Scientist: Which surface of the antibiotic biosynthesis monooxygenase does this 72-residue minibinder cover?

The target sequence is: MISIGLYYDVIPGKEKEFEEVFNAVRSSLEGSKGFVSAILYRRVDKPNSYLIYSEWESLEDFKEFTRSRPFRDVTSNGRKILERTPYNKVYQLLNASDEG

The starting binder is: SMRRRARMKASYAAMNYLDAMQQGRVNEEVERAVKEFLRAFREAEENPTEETYRRLEEASERLEEAIKRAMQ

The predicted pose of the binder on its target:
């Protein structure tokens, strides 16, 4: 099982729209191959900063999902709204059962 | 398979919109397209038929095209 953290700094005033679109993502992925869950967190100390925490059965399943998304270089168009590009962290679940 | 195709396209379009927001590429055209997308998405959830899935697929495609134009 693989956990993926996606970090977003949302333009102030667009938070509700971001949350609605996230709900569409989560709902549309339910039942899809390899998707387990997605949960939205908001930073307490920076309420326009979000984490989408998702779980996938394998890294390959997550990569198949992301293959259709264009990679963006924030500097390629000479425009910058946020200080930092979106990024992810990939985690292995360590809660392995050794009770056997 | 229209349900599965429509839902997959919707997930891609929605995620690409979130990335466009992050990169400041949401112009008036993209904003109109996402509002249409969200309406179509809610209709398909409330009334899952071939017609509502077809409309969701079309709205997803229009959103994707608007994003592509904004991203150039």
């Amino acid at each position: 099982m693989i956990s993926i953290g996606l970090y977003y700094d949302v333009i102030p005033g667009k938070e509700k729209e971001f949350e609605e679109v996230f709900n569409a993502v989560r709902s549309s992925l339910e039942g899809s191959k390899g998707f387990v869950s997605a949960i939205l967190y908001r930073r307490v100390d920076k309420p326009n900063s979000y984490l989408i925490y998702s779980e996938w059965e394998s890294l390959e399943d997550f990569k198949e999902f992301t293959r259709s998304r264009p990679f963006r270089d924030v500097t390629s168009n000479g425009r910058k709204i946020l200080e930092r590009t979106p990024y992810n962290k990939v985690y292995q679940l360590l809660n392995a059962s050794d009770e056997g | 398979s229209m349900r599965r195709r429509a839902r997959m396209k919707a997930s891609y379009a929605a995620m690409n919109y979130l990335d466009a927001m992050q990169q400041g590429r949401v112009n008036e055209e993209v904003e109109r397209a996402v509002k249409e997308f969200l309406r179509a998405f809610r209709e398909a959830e409330e009334n899952p038929t071939e017609e509502t899935y077809r409309r969701l697929e079309e709205a997803s495609e229009r959103l994707e095209e608007a994003i592509k134009r904004a991203m150039q």

Colleague: A mostly helical face, with hydrophobic side chains bordered by polar and charged ones. All structures and binding outcomes here are computed, and none has been measured. Each mutant is built on and compared with the reference, the best design so far.

Scientist: In the binder's first helix, Ser11 rests against target Ser28 and Leu29. What is the binding consequence of S11T?

Colleague: Predicted binding is unaltered. Threonine hydrogen-bonds to Ser28 and trades Leu29 for target Phe65, apparently an even exchange.

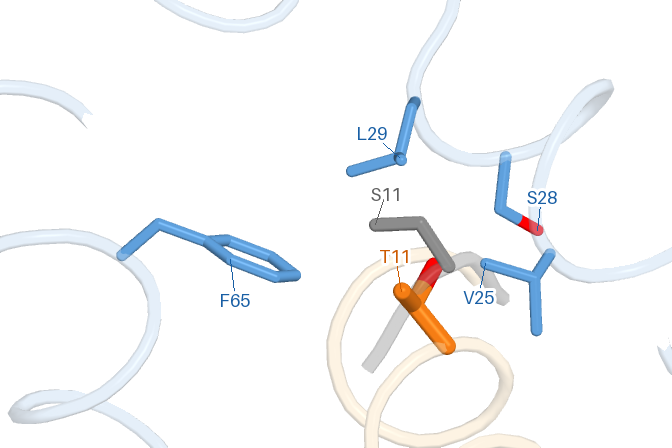
S11T, with the old side chain gray, the new one orange, and target Ser28, Leu29 and Phe65 blue. The close-ups each come from a single predicted structure, whose polar contacts are dashed; the discussion ignores those that don't recur across predictions.

Scientist: Binder Tyr17 hydrogen-bonds to target Glu17 and touches Val21. Binder Gln23 grazes target Val74 and Ile81, while the binder's loop residue Gly24 has no steady partner. Do Y17L, Q23E and G24W together improve or worsen binding?

Colleague: They greatly worsen predicted binding, leaving no reliable pose. Losing tyrosine's hydrogen bond may contribute, but the changes can't be separated.

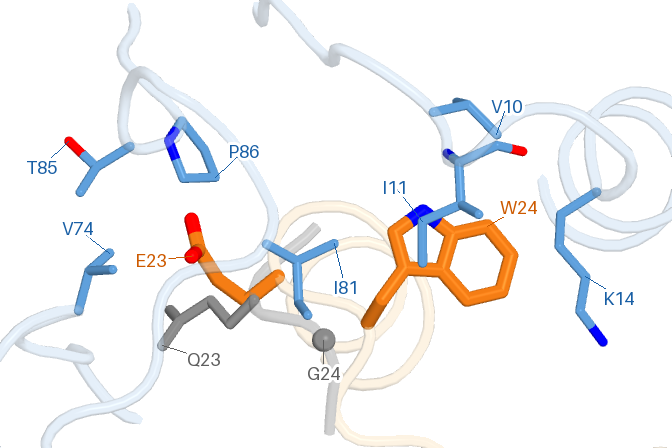
Q23E and G24W, overlaid on the reference pose, near target Val74 and Ile81.

Scientist: Binder Gln22 touches target Tyr8 and hydrogen-bonds to the backbone of Asp9. Does Q22S undermine the reference?

Colleague: No, it is predicted to keep pace. Serine retains only the Tyr8 contact, suggesting that the hydrogen bond is dispensable.

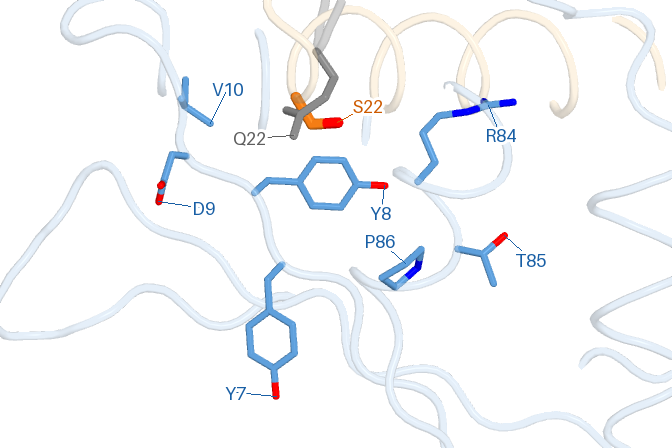
Q22S beside target Tyr8 and Asp9.

Scientist: Binder Leu18 nestles among target Tyr8, Phe18 and Val21, and Phe41, in the binder's second helix, covers target Ala24 and Ser27. Do L18F and F41W, with Q22I, strengthen or weaken binding?

Colleague: They are predicted to weaken it severely, with no dependable placement. The larger rings may crowd the interface, though no single change can be blamed.

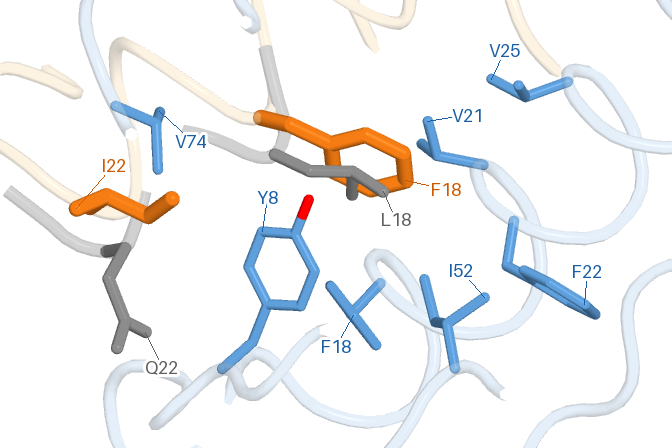
L18F and Q22I with target Tyr8, Phe18 and Val21.

Scientist: Arg7, in the binder's first helix, hydrogen-bonds to the backbone of target Ser27. Does R7A improve recognition?

Colleague: No, predicted recognition is unaffected. Alanine meets target Ser28 and binder Met8 reaches target Phe65, perhaps offsetting the lost bond.

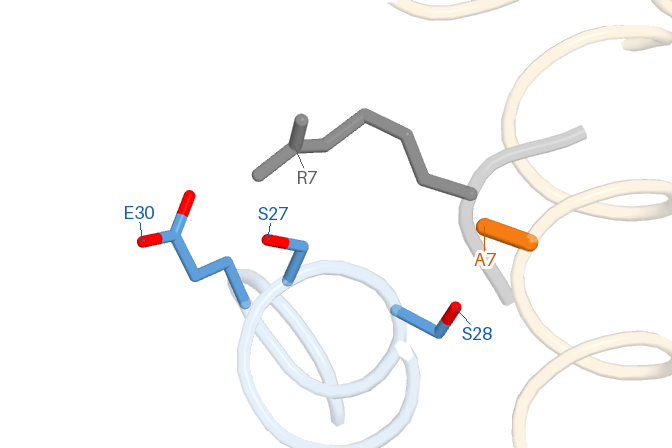
R7A near target Ser27 and Ser28.

Scientist: What follows from Y17E alone, removing the binder ring that lies against target Glu17 and Val21?

Colleague: Sharply reduced binding is predicted, and the pose becomes uncertain. Glutamate probably sacrifices the packing while bringing a negative charge up to Glu17.

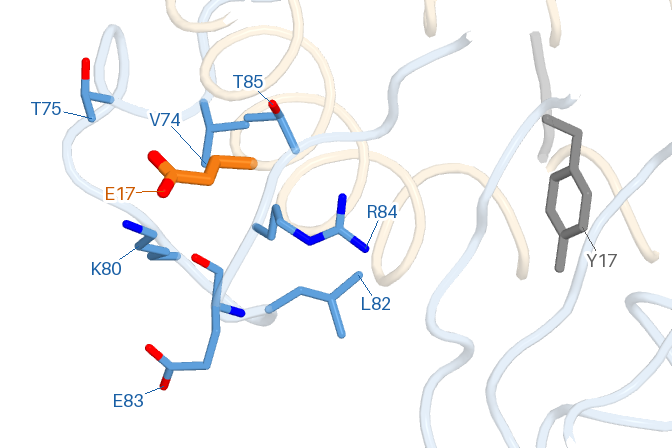
Y17E, overlaid on the reference pose, with target Lys80, Glu83 and Arg84.

Scientist: Binder Tyr12, also in the first helix, leans on target Phe65 and Ser68. Does Y12Q improve or worsen binding?

Colleague: It improves predicted binding, and this mutant becomes the reference. Glutamine keeps the Phe65 contact. A flexible polar side chain may suit this spot, but the contacts don't explain the gain.

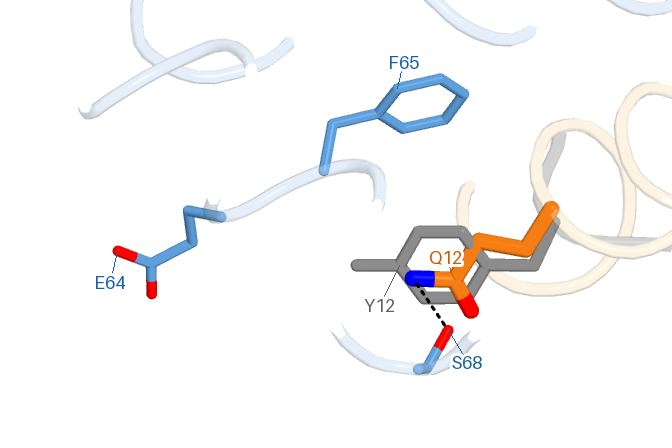
Y12Q beside target Phe65 and Ser68.

Scientist: Binder Ala14, midway along that helix, sits against target Val25. Does A14S undermine that fit?

Colleague: Yes, badly, according to the prediction, which finds no convincing pose. A hydroxyl is probably costly to bury against valine.

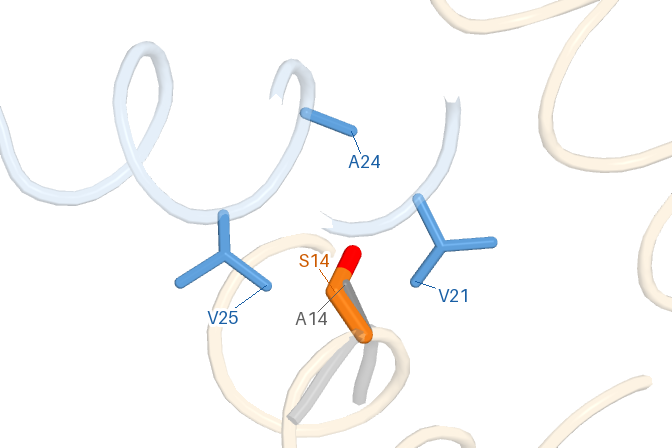
A14S facing target Val21, Ala24 and Val25.

Scientist: With Gln12 in place, does Y17E strengthen or weaken binding, given that it again removes the tyrosine contacting target Glu17 and Val21?

Colleague: It is again predicted to weaken it greatly, with no settled pose. Gln12 apparently cannot offset the lost packing and likely repulsion.

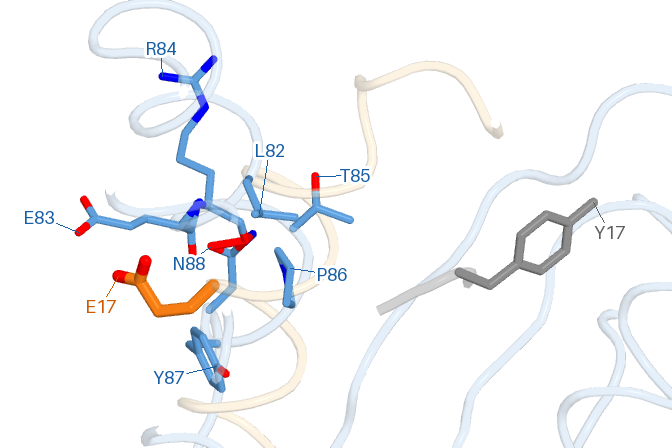
Y17E, overlaid on the reference pose, with target Glu83, Arg84 and Thr85.

Scientist: Does F41T, replacing the binder ring over target Ala24 and Ser27, improve recognition?

Colleague: No, predicted recognition is far worse, and the binder can't be placed reliably. Threonine is probably too short to cover that patch, and it favors helices less.

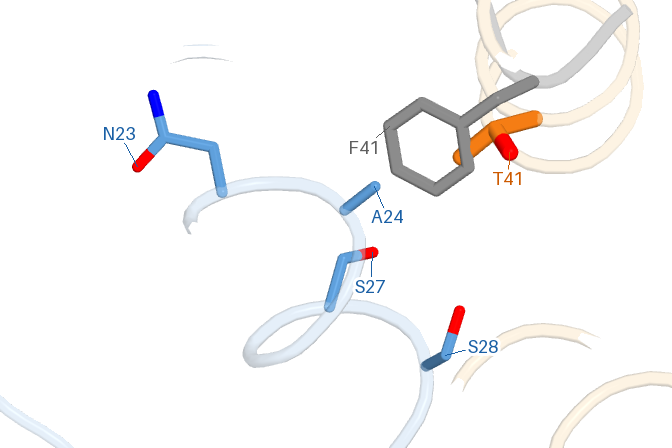
F41T opposite target Ala24 and Ser27.

Scientist: What is the consequence of A14G, deleting the binder methyl that meets target Val25?

Colleague: Enhanced binding is predicted, so Gly14 joins Gln12 in the reference. Glycine only brushes target Val21 and Val25, while binder Ile67 gains contact with target Phe71. Considering serine's result too, space here seems tight, and glycine may let the helix settle closer.

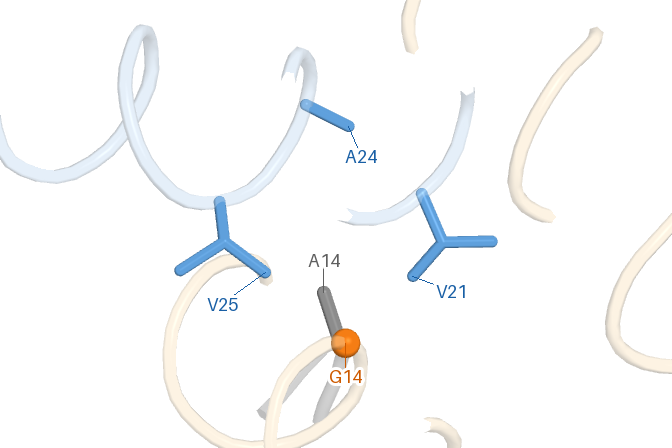
A14G facing target Val21, Ala24 and Val25.

Scientist: Met71, in the binder's third helix, touches target Phe71. Does M71L improve or worsen binding?

Colleague: Neither; the prediction looks neutral. Leucine touches the same ring, so either hydrophobic side chain seems adequate.

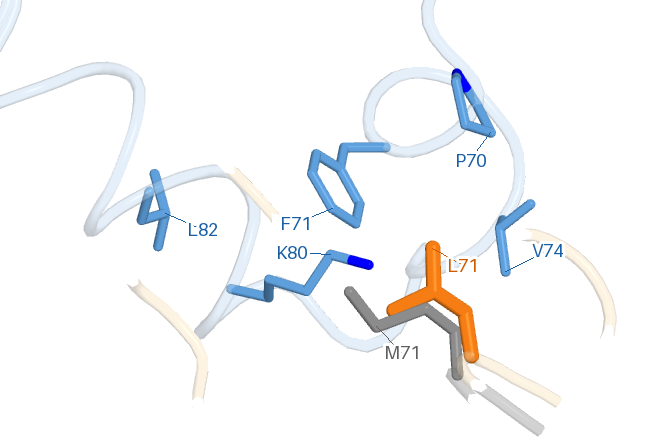
M71L near target Pro70 and Phe71.

Scientist: Binder Glu31 forms a salt bridge with target Lys14, close to Glu17. Binder Glu64 touches target Pro70, and binder Leu18 now also reaches target Phe22. Do L18F, E31K and E64L undermine the reference?

Colleague: Yes, predicted binding falls steeply. Binder Phe18 adds target Ile52 and Leu64 keeps Pro70, but Lys31 faces Lys14's like charge, and binder Asp19 loses a hydrogen bond to target Tyr8. Repulsion and crowding could both contribute.

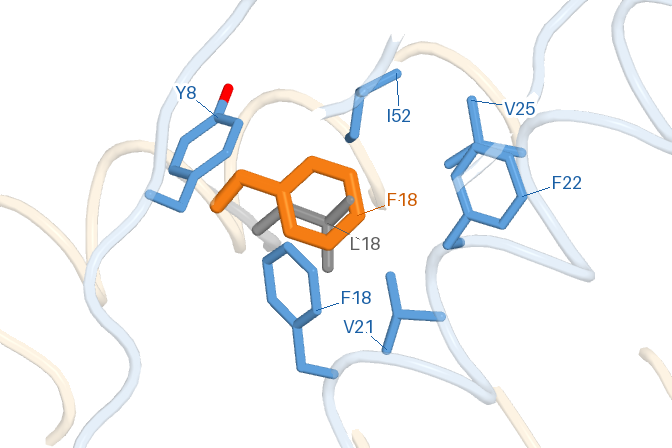
L18F among target Tyr8, Phe18, Phe22 and Ile52.

Scientist: Binder Ser11 still meets target Ser28 and Leu29, Arg42 skims target Glu20, and Glu45 hydrogen-bonds to target Ser27. Do S11E, R42K and E45L strengthen or weaken binding?

Colleague: They are predicted to weaken it greatly. Glu11 keeps serine's partners, Lys42 has no steady one, and Leu45 loses the hydrogen bond. Binder Arg7, Gln12 and Tyr17 each lose one too. Placing a charge beside Leu29 is one possible cause among several.

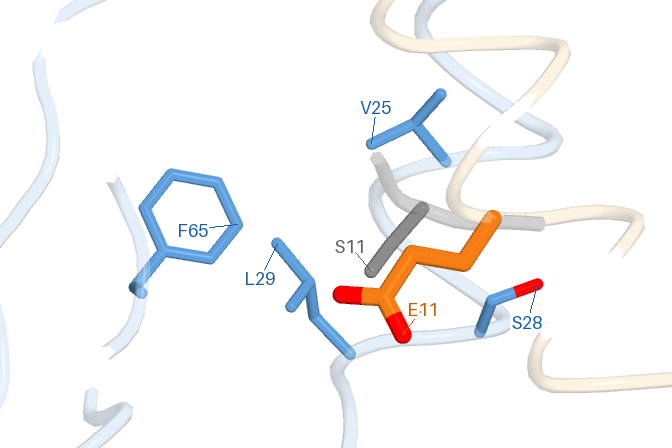
S11E beside target Ser28 and Leu29.

Scientist: Binder Ala10 grazes target Ser28, Gln12 touches target Phe65 and hydrogen-bonds to Ser68, and Met71 meets target Phe71. Do A10E, Q12D and M71Y improve recognition?

Colleague: No, predicted recognition deteriorates drastically, without a trustworthy pose. Two new carboxylates may be hard to accommodate, but their effects can't be separated from tyrosine's.

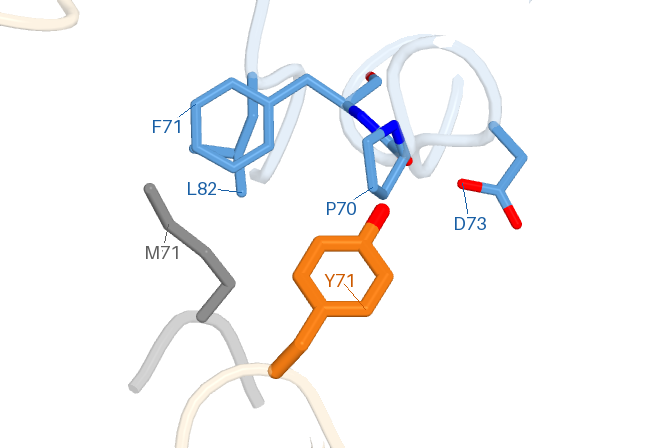
M71Y, overlaid on the reference pose, near target Pro70 and Phe71.

Scientist: Binder Arg7 now touches target Ser28 and hydrogen-bonds to the backbones of Ser27 and Glu30. Binder Ser11 retains its partners, and Arg25, in the binder's loop, has no steady one. What do R7K, S11A and R25K do?

Colleague: They enhance predicted binding, and all three enter the reference. Lys7 keeps only Ser28, Ala11 contacts target Leu29 and Phe65, and Lys25 stays free. Binder Met8 gains target Phe65 and binder Gln23 gains target Arg84, though Glu45 loses its bond to target Ser27. Alanine plausibly suits its hydrophobic neighbors, but the credit belongs to the set.

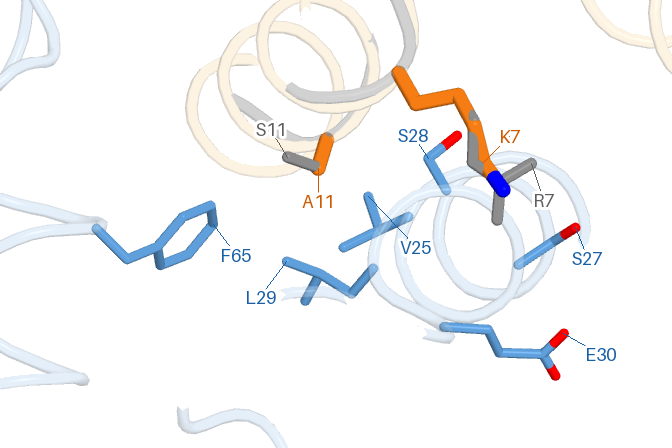
S11A and R7K with target Ser28, Leu29 and Phe65.

Scientist: With binder Ala11 against target Leu29 and Phe65, does A11L improve or worsen binding?

Colleague: It greatly worsens predicted binding. Leucine adds target Val25 and Ser28, but binder Lys7 and Met8 lose their packing, and Gln12 loses a hydrogen bond to target Phe65's backbone. The extra bulk probably wedges the helix away.

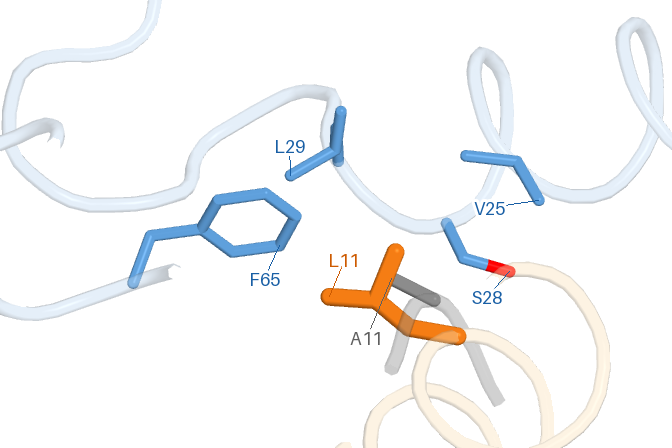
A11L among target Val25, Ser28, Leu29 and Phe65.

Scientist: Glu31, in the binder's second helix, pairs with target Lys14. Does E31A undermine the reference?

Colleague: No, it keeps pace in the prediction. Alanine makes no lasting contact, and binder Gln23 lets go of target Arg84. The salt bridge seems optional, so its loss alone is unlikely to explain the mutant containing E31K.

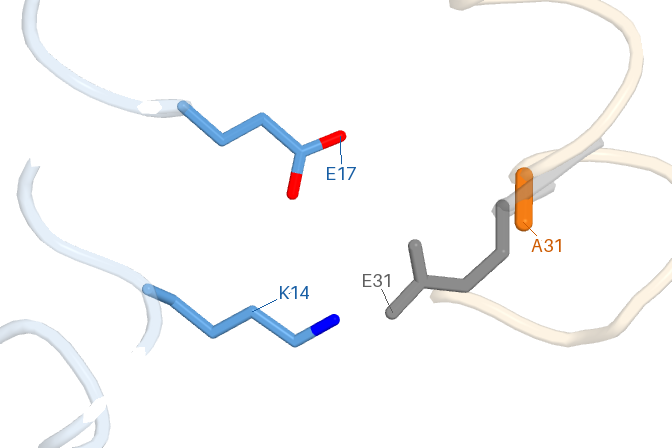
E31A near target Lys14 and Glu17.

Scientist: Which design is best overall?

Colleague: The one carrying R7K, S11A, Y12Q, A14G and R25K. Its interface is confidently modelled, and its predicted binding is far better than the start's.

Its sequence is: SMRRRAKMKAAQAGMNYLDAMQQGKVNEEVERAVKEFLRAFREAEENPTEETYRRLEEASERLEEAIKRAMQ

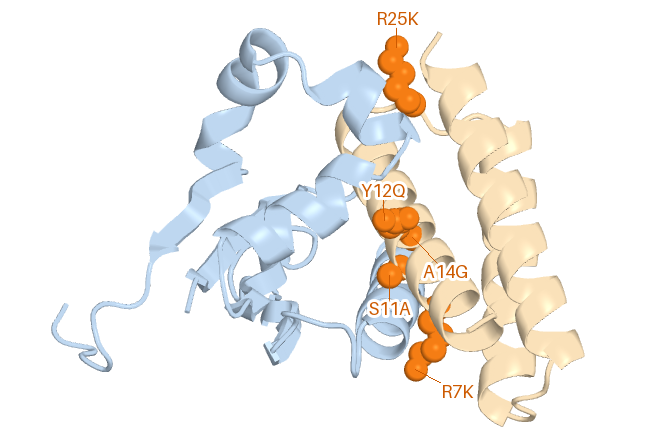
The final complex, with the target pale blue, the binder pale orange and the changed side chains as orange spheres.

Scientist: What does this target want from a binder?

Colleague: The predictions favor a close-fitting first helix, with small residues at binder position 11 and glycine at 14, facing target Leu29 and Val25. Binder Tyr17 and Phe41 appear to carry the interface, setting aromatic rings against target Val21 and Ala24. Leu18 sits among the target's aromatics, although it is only ever changed in combination. Glutamine is favored at binder position 12, and binder Asn16 and Asp19 supply polar partners for target Arg69.

Binder positions 7, 22, 31 and 71 each tolerate a substitution. The predictions disfavor leucine's bulk at 11, a hydroxyl at 14, an acid at 17 and a short side chain at 41. On this surface, close fit appears to matter more than extra contacts from a larger residue.